# Side-chain changes in an antibody Fv modelled against a ribbon-helix-helix protein

A largely helical surface that mixes aliphatic side chains with polar and charged ones poses a chemical problem: a binder must cover the nonpolar parts while compensating the polar groups it removes from water. The site examined here, on a ribbon-helix-helix domain-containing protein from the Rhizobium/Agrobacterium group, was such a surface.

Target sequence: MEEHFPNQRDEPLTSEDLSVCNHVLDDLCARMGITDNETVARLASIIIELYRQGVHEPEQLKLLAGATRDDPDA

Starting Fv: VH: QVQLVQSGAEVKKPGASVKVSCKASGYTFTDHKINWMRQAPGQGLEWMGWIFPGNGKSTYADKFQGRVTFTLDTSISTAYMELSRLRSDDTAVYYCARVDYDTYGFAYWGQGTLVTVSS VL: DVVMTQSPLSLPVTLGQPASISCRSSQSVFFPLGLNRLHWYLQKPGQSPQLLIYLVSNRLSGVPDRFSGSGSGTDFTLKISRVEAEDVGVYYCMQKYGTTYTFGQGTKLEIK

Here is the predicted structure of the unmutated complex.
């Protein structure tokens, strides 16, 4: 019975959730000098995953997503 | 309260360079990108790129890569756009603008700077 | 890269009649985070462009409710239910894709 854990990952994000994530992405791309679409997409995935895990504070998202990008094997 | 004020009109000859300034006020200059657009007479808007004053990093639209440079003087909250090797088809009004994170659109625009390139 | 196509490019309208402007993108506005980063601007004669509609369908404060936006993905529409004299100007759609922005060619709205 395995249903139960993937649930949170499958919940639709609201427009407010996406707005927080988009702000974090824009800010990190600017601060880190990221311009290529592949790196943008990877950072976006990291931010969404952190957000779905319950990291909703913009400053925590920036800190953790930035650190995860700096260590691509993490 | 956010305001972007640009330098005055310029007349240049082909082959010269032009440097347009954009002085920002009403917000923390280092927290927001400055975007640059241009509009040739009777034509549409083109995005040229942005610079982030927090770290000086820039991106340029492909069309302008190699001819445009964005710079900063953070001590006076001012961004600059320099376009080199001017051609007559660089005649345009040049705008700076800033994104507003409540809308994600360009909510704040400079008044525009006319650059005329003629022989 | 991204191509934004507006139609029509010229839109003469009788006062009080509806107007409709379409904008189509070669790339989905959902990249990368599913927020529809598609906006509409109005440039009145002799002025800087002004943000009118943001994120497809939201009117900026002070924009009359006769303006409405709709669409998703690659196809978007701006509608004016009853055109007034102050609506004259050029309308641009703009998309953010990745870290870059692209404008449509513009639609010039005129009273005929």
């Amino acid at each position: 019975m395995e249903e139960h854990f993937p649930n949170q990952r499958d919940e639709p994000l609201t427009s407010e959730d996406l707005s927080v994530c988009n702000h974090v992405l824009d800010d990190l791309c600017a601060r880190m000098g990221i311009t290529d679409n592949e790196t943008v997409a990877r950072l976006a995935s990291i931010i969404i995953e952190l957000y779905r895990q319950g990291v909703h504070e913009p400053e925590q998202l920036k800190l953790l997503a930035g650190a995860t990008r700096d260590d691509p094997d993490a | 309260q956010v305001q972007l004020v640009q330098s005055g009109a310029e007349v240049k000859k082909p082959g010269a360079s032009v440097k347009v300034s954009c002085k920002a006020s009403g917000y923390t200059f280092t927290d927001h990108k400055i975007n640059w657009m241009r509009q040739a007479p009777g034509q549409g808007l083109e995005w040229m790129g942005w610079i982030f004053p927090g770290n000086g990093k820039s991106t340029y639209a492909d069309k302008f890569q190699g001819r445009v440079t964005f710079t900063l003087d953070t001590s006076i909250s001012t961004a600059y756009m320099e376009l080199s090797r001017l051609r007559s088809d660089d005649t345009a009004v040049y705008y700076c603008a800033r994104v507003d994170y409540d809308t994600y659109g360009f909510a704040y625009w400079g008044q525009g700077t006319l650059v005329t390139v003629s022989s | 890269d991204v191509v934004m196509t507006q139609s029509p490019l010229s839109l003469p309208v009788t006062l009080g009649q509806p107007a409709s402007i379409s904008c189509r993108s070669s790339q989905s506005v959902f990249f990368p985070l599913g927020l529809n980063r598609l906006h509409w601007y109005l440039q009145k004669p002799g002025q800087s462009p002004q943000l009118l509609i943001y994120l497809v369908s939201n009117r900026l404060s002070g924009v009359p409710d006769r303006f409405s936006g709709s669409g998703s993905g690659t196809d978007f529409t701006l509608k004016i239910s009853r055109v007034e004299a102050e609506d004259v100007g050029v309308y641009y759609c703009m998309q953010k894709y990745g870290t870059t922005y692209t404008f449509g060619q513009g639609t010039k709205l005129e009273i005929k």

All structures and outcomes reflect a prediction model's view of the interface, not laboratory measurements. Numbering is sequential along each chain, and binder residues are marked VH or VL; unmarked residues belong to the target.

In the starting design, CDR-H2 lay against target Ala30 to Thr35, CDR-H3 against the helix bearing Ser19 and His23, and CDR-L1 across Leu25, Ala44 and Ile48. Each trial was built on and compared with the best design so far, the current lead.

## Trial 1. VH p.Lys57Phe

VH Lys57, in CDR-H2, rested against target Gly33. By the model's reckoning, the phenylalanine variant was a stronger binder, and it became the current lead. The ring reached Thr35 as well as Gly33, while CDR-H3 contacts shifted, with VH Tyr101 gaining hydrogen bonds to His23. A flat, uncharged side chain probably covered this target loop better than a flexible cation.

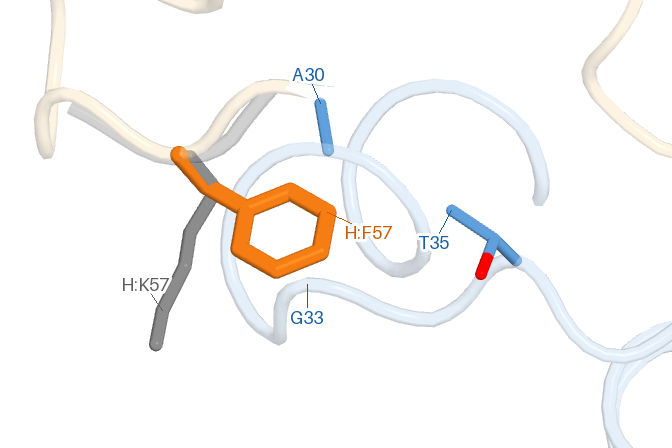
VH p.Lys57Phe near target Ala30, Gly33 and Thr35, with the old side chain gray, the new one orange and target residues blue. These views use one predicted model apiece and draw its polar contacts as dashes; some don't hold up in repeat predictions, and the text doesn't count them.

## Trial 2. VL p.Leu33Tyr

VL Leu33, in CDR-L1, sat among target Cys21, Asn22, Leu25, Ala44 and Ile48. With tyrosine there, the variant was predicted to bind far less strongly, and it was set aside. The model could not place the Fv reliably, so no new contacts could be assigned. The rigid phenol was probably too large for this mostly aliphatic pocket.

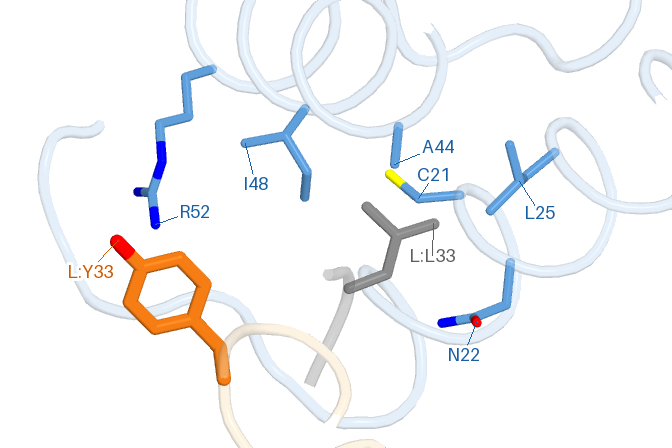
VL p.Leu33Tyr, superimposed on the earlier design's pose, with target Cys21, Asn22, Leu25, Ala44, Ile48 and Arg52.

## Trial 3. VH p.Ser58Ala

VH Ser58, in CDR-H2, had no persistent contact with the target. The alanine variant's modelled binding was judged better, and the change was carried forward. Alanine made no lasting contact either, so the contacts did not explain the gain.

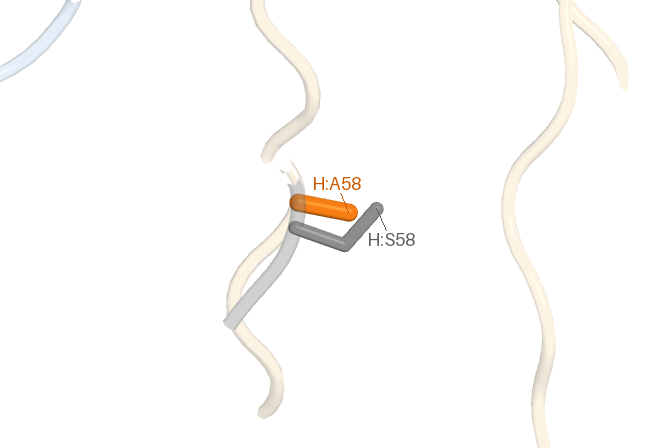
VH p.Ser58Ala, with no target residue near enough to be drawn.

## Trial 4. VH p.Tyr104Phe

VH Tyr104, in CDR-H3, lay over target Ser19, Asn22 and His23 and hydrogen-bonded to Ser19 and His23. Predicted binding improved on removal of the hydroxyl, and this variant became the current lead. Phenylalanine kept the packing without the hydrogen bonds, and VL Leu35 gained contact with Leu18. Those bonds may not have repaid the cost of desolvating the hydroxyl.

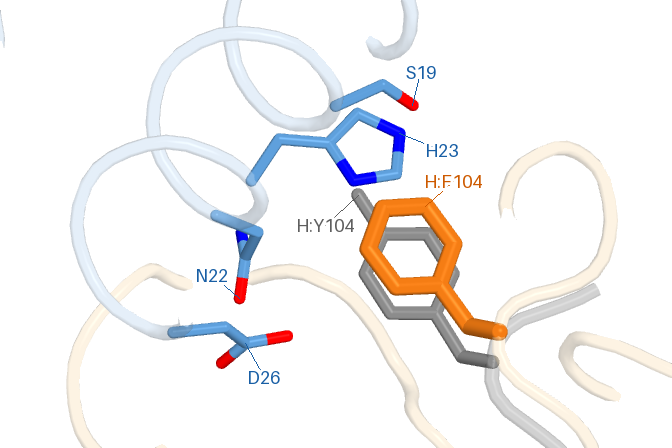
VH p.Tyr104Phe with target Ser19, Asn22, His23 and Asp26.

## Trial 5. VL p.Phe30Asn

VL Phe30, in CDR-L1, did not steadily touch the target. The model rated the asparagine variant as good a binder as the current lead, which was retained. Asparagine also stayed out of contact, and VL Pro32 parted from Val40 at no evident cost.

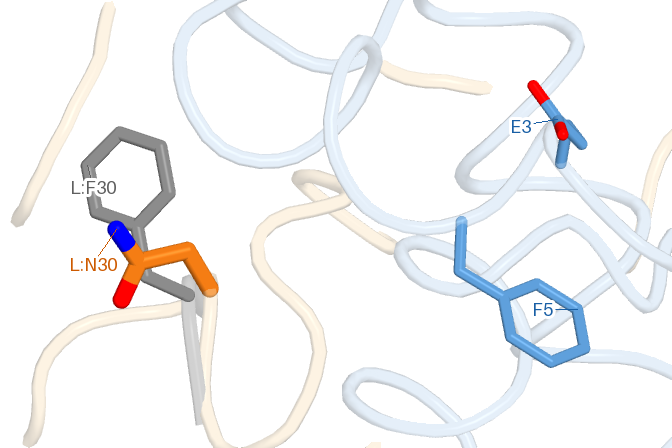
VL p.Phe30Asn with target Glu3 and Phe5.

## Trial 6. VH p.Phe52Tyr

VH Phe52, in CDR-H2, leaned on target Ala30 and Arg31. The tyrosine variant was expected to bind as strongly as the current lead and was not adopted. Its ring met the same residues, suggesting that the hydroxyl was accommodated but added nothing.

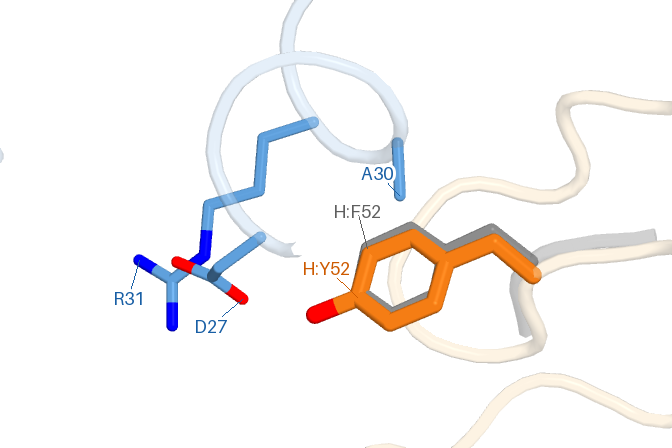
VH p.Phe52Tyr beside target Asp27, Ala30 and Arg31.

## Trial 7. VH p.Phe104Val

The ring of VH Phe104 spanned target Ser19, Asn22 and His23. Computed binding was judged worse with valine, so phenylalanine stayed. Valine touched only Asn22, and the VH Tyr101 backbone lost its hydrogen bond to His23, although the VH Asp102 backbone gained one to Ser19. The short, branched side chain apparently covered too little of the helix.

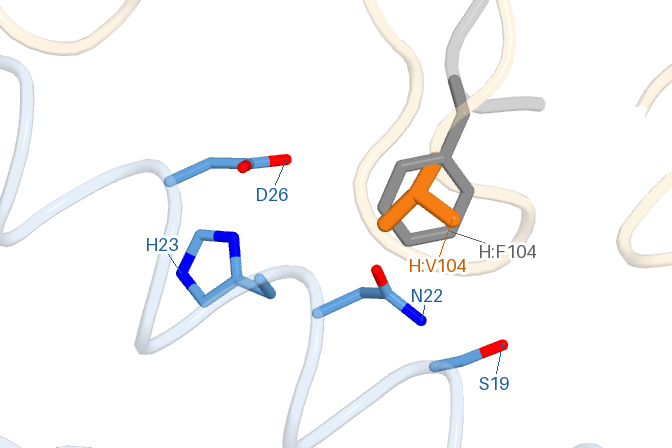
VH p.Phe104Val beside target Ser19, Asn22, His23 and Asp26.

## Trial 8. VL p.Thr99Val

VL Thr99, in CDR-L3, contacted target Cys29 and Thr35. Predicted binding held steady with valine, and the current lead stood. The similarly shaped side chain kept these contacts, implying that the hydroxyl was dispensable.

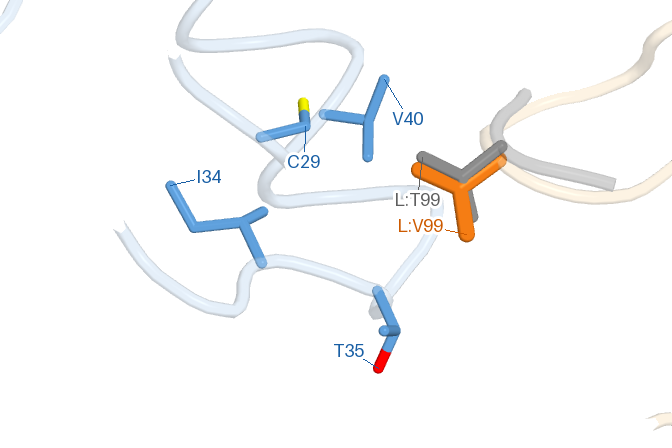
VL p.Thr99Val among target Cys29, Ile34, Thr35 and Val40.

## Trial 9. VL p.Phe30Leu

Leucine replaced VL Phe30, which lacked a stable partner on the target. In the model's estimation, the variant was an equally good binder, and it was not kept. Leucine found no partner either, so aromaticity seemed unimportant here.

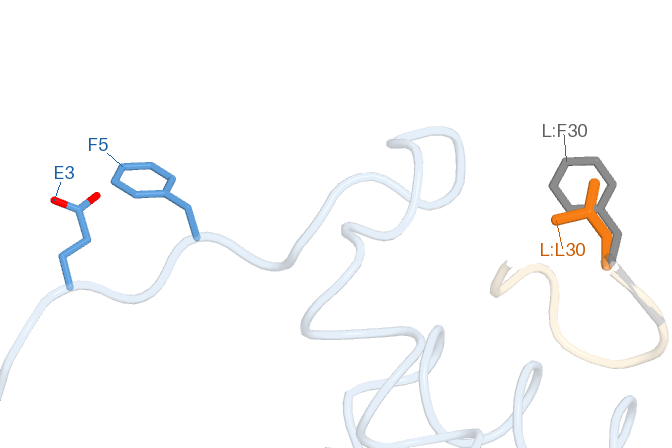
VL p.Phe30Leu with target Glu3 and Phe5.

## Trial 10. VH p.Tyr101Phe

VH Tyr101, in CDR-H3, lay against target His23 and hydrogen-bonded to it through its own backbone. The phenylalanine variant was predicted to bind just as strongly, leaving the current lead in place. Both interactions persisted, presumably because neither required the hydroxyl.

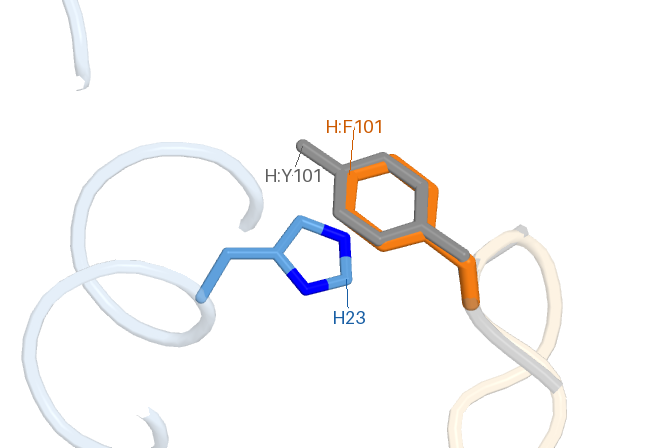
VH p.Tyr101Phe beside target His23.

## Trial 11. VL p.Leu35Tyr

VL Leu35, in CDR-L1, touched target Leu18 and Asn22. Modelled binding with tyrosine was judged equivalent, and leucine was retained. The ring preserved these contacts and extended to Ser19. This position seemed roomier than VL 33, although the added contact brought no benefit.

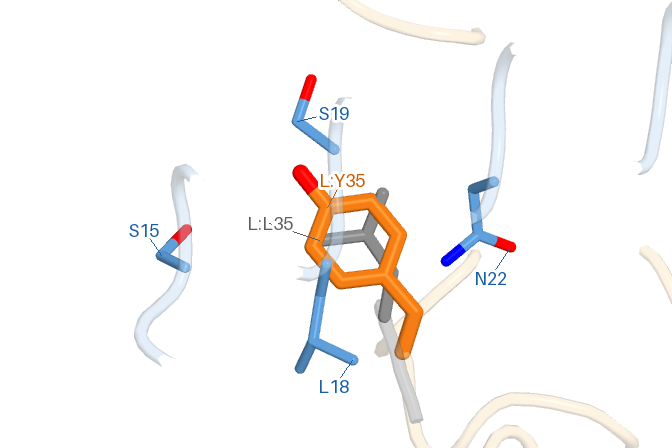
VL p.Leu35Tyr near target Ser15, Leu18, Ser19 and Asn22.

## Trial 12. VL p.Leu33Met

VL Leu33 occupied the pocket lined by target Cys21, Asn22, Leu25, Ala44 and Ile48. Computed binding was unchanged with methionine, which was not carried forward. It met the same residues and also Ile47. A flexible nonpolar chain could probably adapt to a space that tyrosine could not.

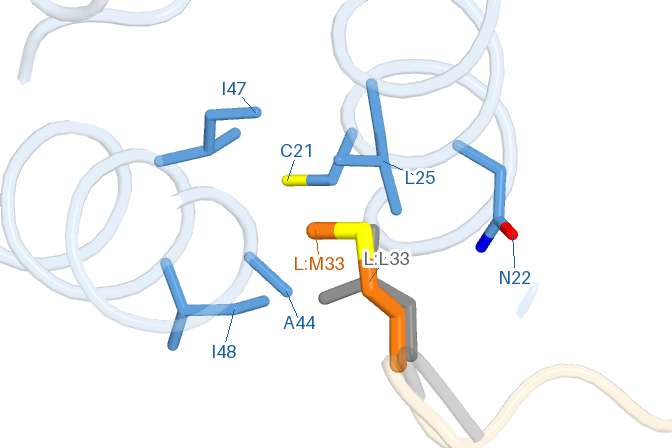
VL p.Leu33Met among target Cys21, Asn22, Leu25, Ala44, Ile47 and Ile48.

## Trial 13. VH p.Tyr101Asp

Aspartate replaced VH Tyr101, which engaged target His23 by packing and a backbone hydrogen bond. The model rated this variant a weaker binder, and it was dropped. Aspartate still touched His23, but the hydrogen bond disappeared and CDR-L1 contacts shifted, while VH Asp31 gained a salt bridge to Arg31. Since phenylalanine had been tolerated, an aromatic ring may have helped position the loop.

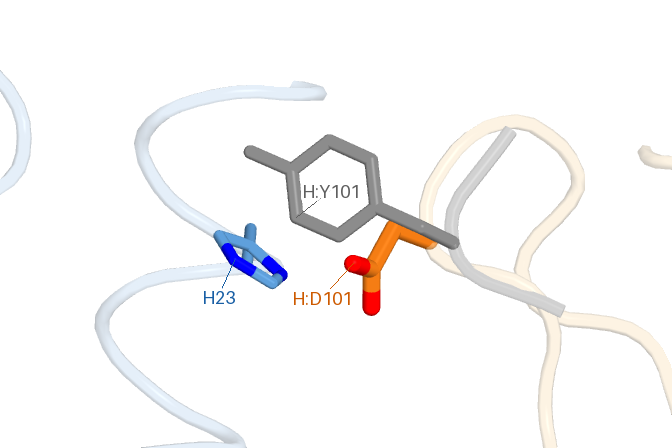
VH p.Tyr101Asp beside target His23.

## Trial 14. VH p.Trp50Val

VH Trp50, in CDR-H2, rested on target Ala30 in the current lead. The valine variant was expected to bind less strongly and was rejected. Valine made no sustained target contact, and VH Phe57 and VL Thr99 both lost touch with Thr35. The indole probably supported neighbouring side chains besides making its own contact.

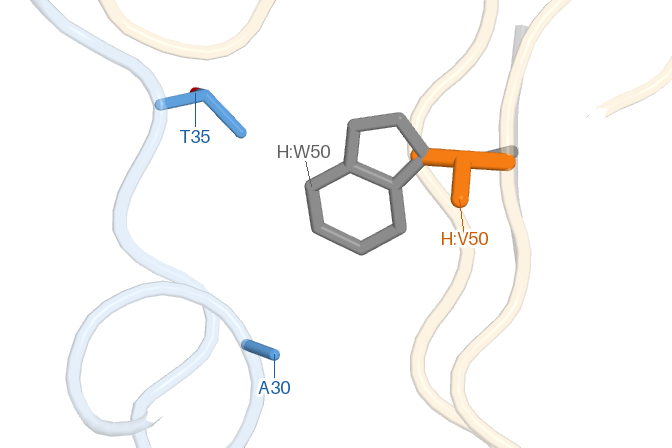
VH p.Trp50Val with target Ala30 and Thr35.

## Trial 15. VH p.Phe104Asn

A polar amide replaced the VH Phe104 ring that covered target Ser19, Asn22 and His23. Predicted binding was judged worse, and the current lead remained. Like valine, asparagine reached only Asn22, and the backbone hydrogen bond from VH Tyr101 to His23 was again lost. Similar results with polar and nonpolar replacements pointed to lost ring surface as the likely cause.

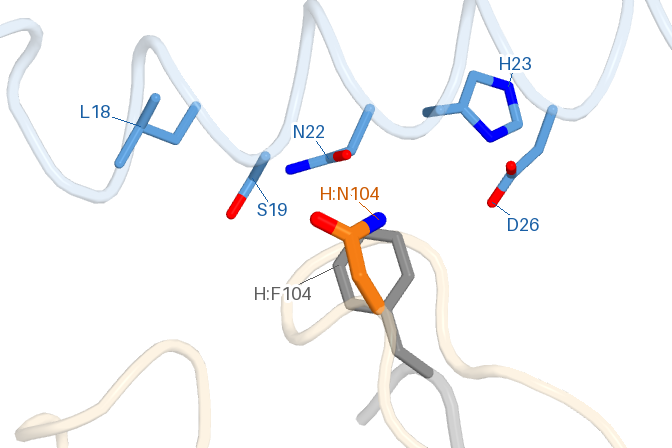
VH p.Phe104Asn near target Leu18, Ser19, Asn22, His23 and Asp26.

## Trial 16. VH p.Phe57Lys

VH Phe57, lying across target Gly33 and Thr35, was returned to lysine. Modelled binding deteriorated sharply, and phenylalanine was kept. Lysine only grazed Gly33, and the VH Tyr101 backbone no longer bonded to His23. Together with trial 1, this suggested that the ring helped seat the Fv beyond its immediate contacts.

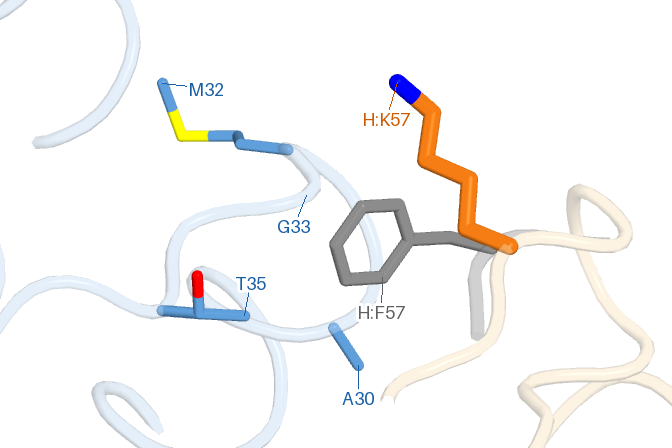
VH p.Phe57Lys near target Ala30, Met32, Gly33 and Thr35.

## Trial 17. VL p.Phe30Ile

VL Phe30, still without a steady target contact, was changed to isoleucine. By the model's reckoning, the variant bound as well as the current lead, which stood. Isoleucine likewise did not engage the target, and its β-branching appeared to be tolerated.

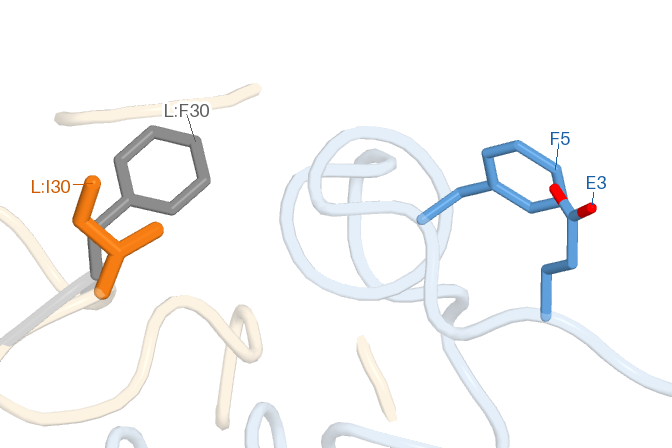
VL p.Phe30Ile with target Glu3 and Phe5.

## Trial 18. VL p.Phe30His

Histidine put a polar ring in place of the non-contacting VL Phe30. The variant was predicted to bind as strongly as the current lead and was not adopted. Histidine formed no lasting contact, consistent with a position outside the working interface.

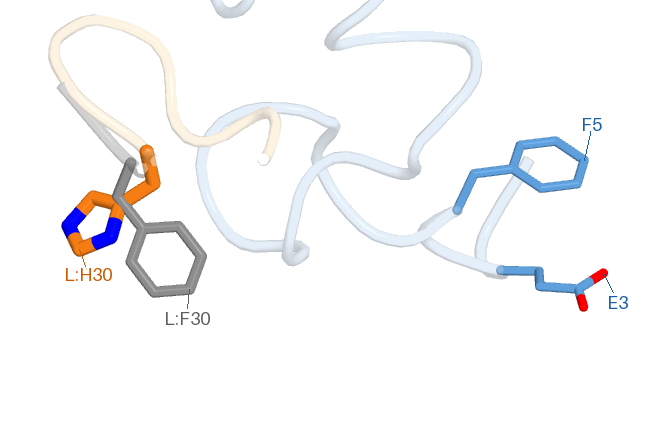
VL p.Phe30His with target Glu3 and Phe5.

## The resulting design

The best design overall was that of trial 4, combining VH p.Lys57Phe, p.Ser58Ala and p.Tyr104Phe with an unchanged VL. Its predicted binding was far better than that of the starting Fv, and its interface was modelled with confidence.

Final Fv: VH: QVQLVQSGAEVKKPGASVKVSCKASGYTFTDHKINWMRQAPGQGLEWMGWIFPGNGFATYADKFQGRVTFTLDTSISTAYMELSRLRSDDTAVYYCARVDYDTFGFAYWGQGTLVTVSS VL: DVVMTQSPLSLPVTLGQPASISCRSSQSVFFPLGLNRLHWYLQKPGQSPQLLIYLVSNRLSGVPDRFSGSGSGTDFTLKISRVEAEDVGVYYCMQKYGTTYTFGQGTKLEIK

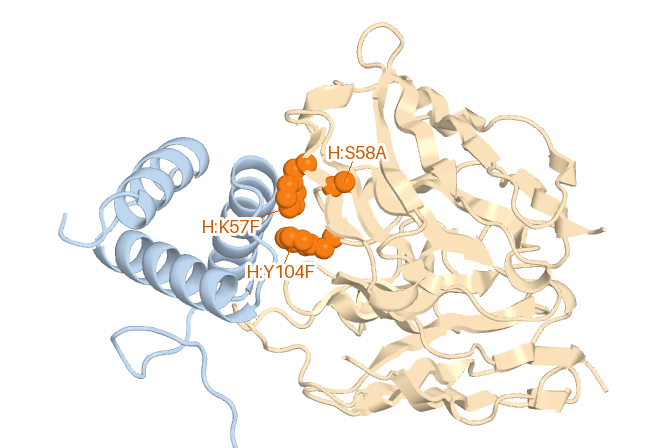
The whole final complex, with the target pale blue, the binder pale orange and side chains that differ from the start as orange spheres.

## What the target asked of a binder

The predictions favored aromatic side chains on VH: phenylalanine at VH 57 over target Gly33 and Thr35, phenylalanine at VH 104 across Ser19, Asn22 and His23, and tryptophan at VH 50 beside Ala30. Either phenylalanine or tyrosine served at VH 52 and VH 101. Alanine was preferred to serine at VH 58, for reasons that remained unclear.

The pocket around target Leu25, Ala44 and Ile48 suited leucine or methionine at VL 33, whereas VL 30, 35 and 99 tolerated every replacement tried. The final model also held salt bridges from VL Arg37 and VL Lys96 to Asp26, and hydrogen bonds from VH Asn55 to the backbone of Ala30 and Arg31, although these binder positions were never varied.

The predictions disfavored tyrosine at VL 33 and lysine at VH 57 most strongly, followed by small side chains in place of the rings at VH 50, 101 and 104.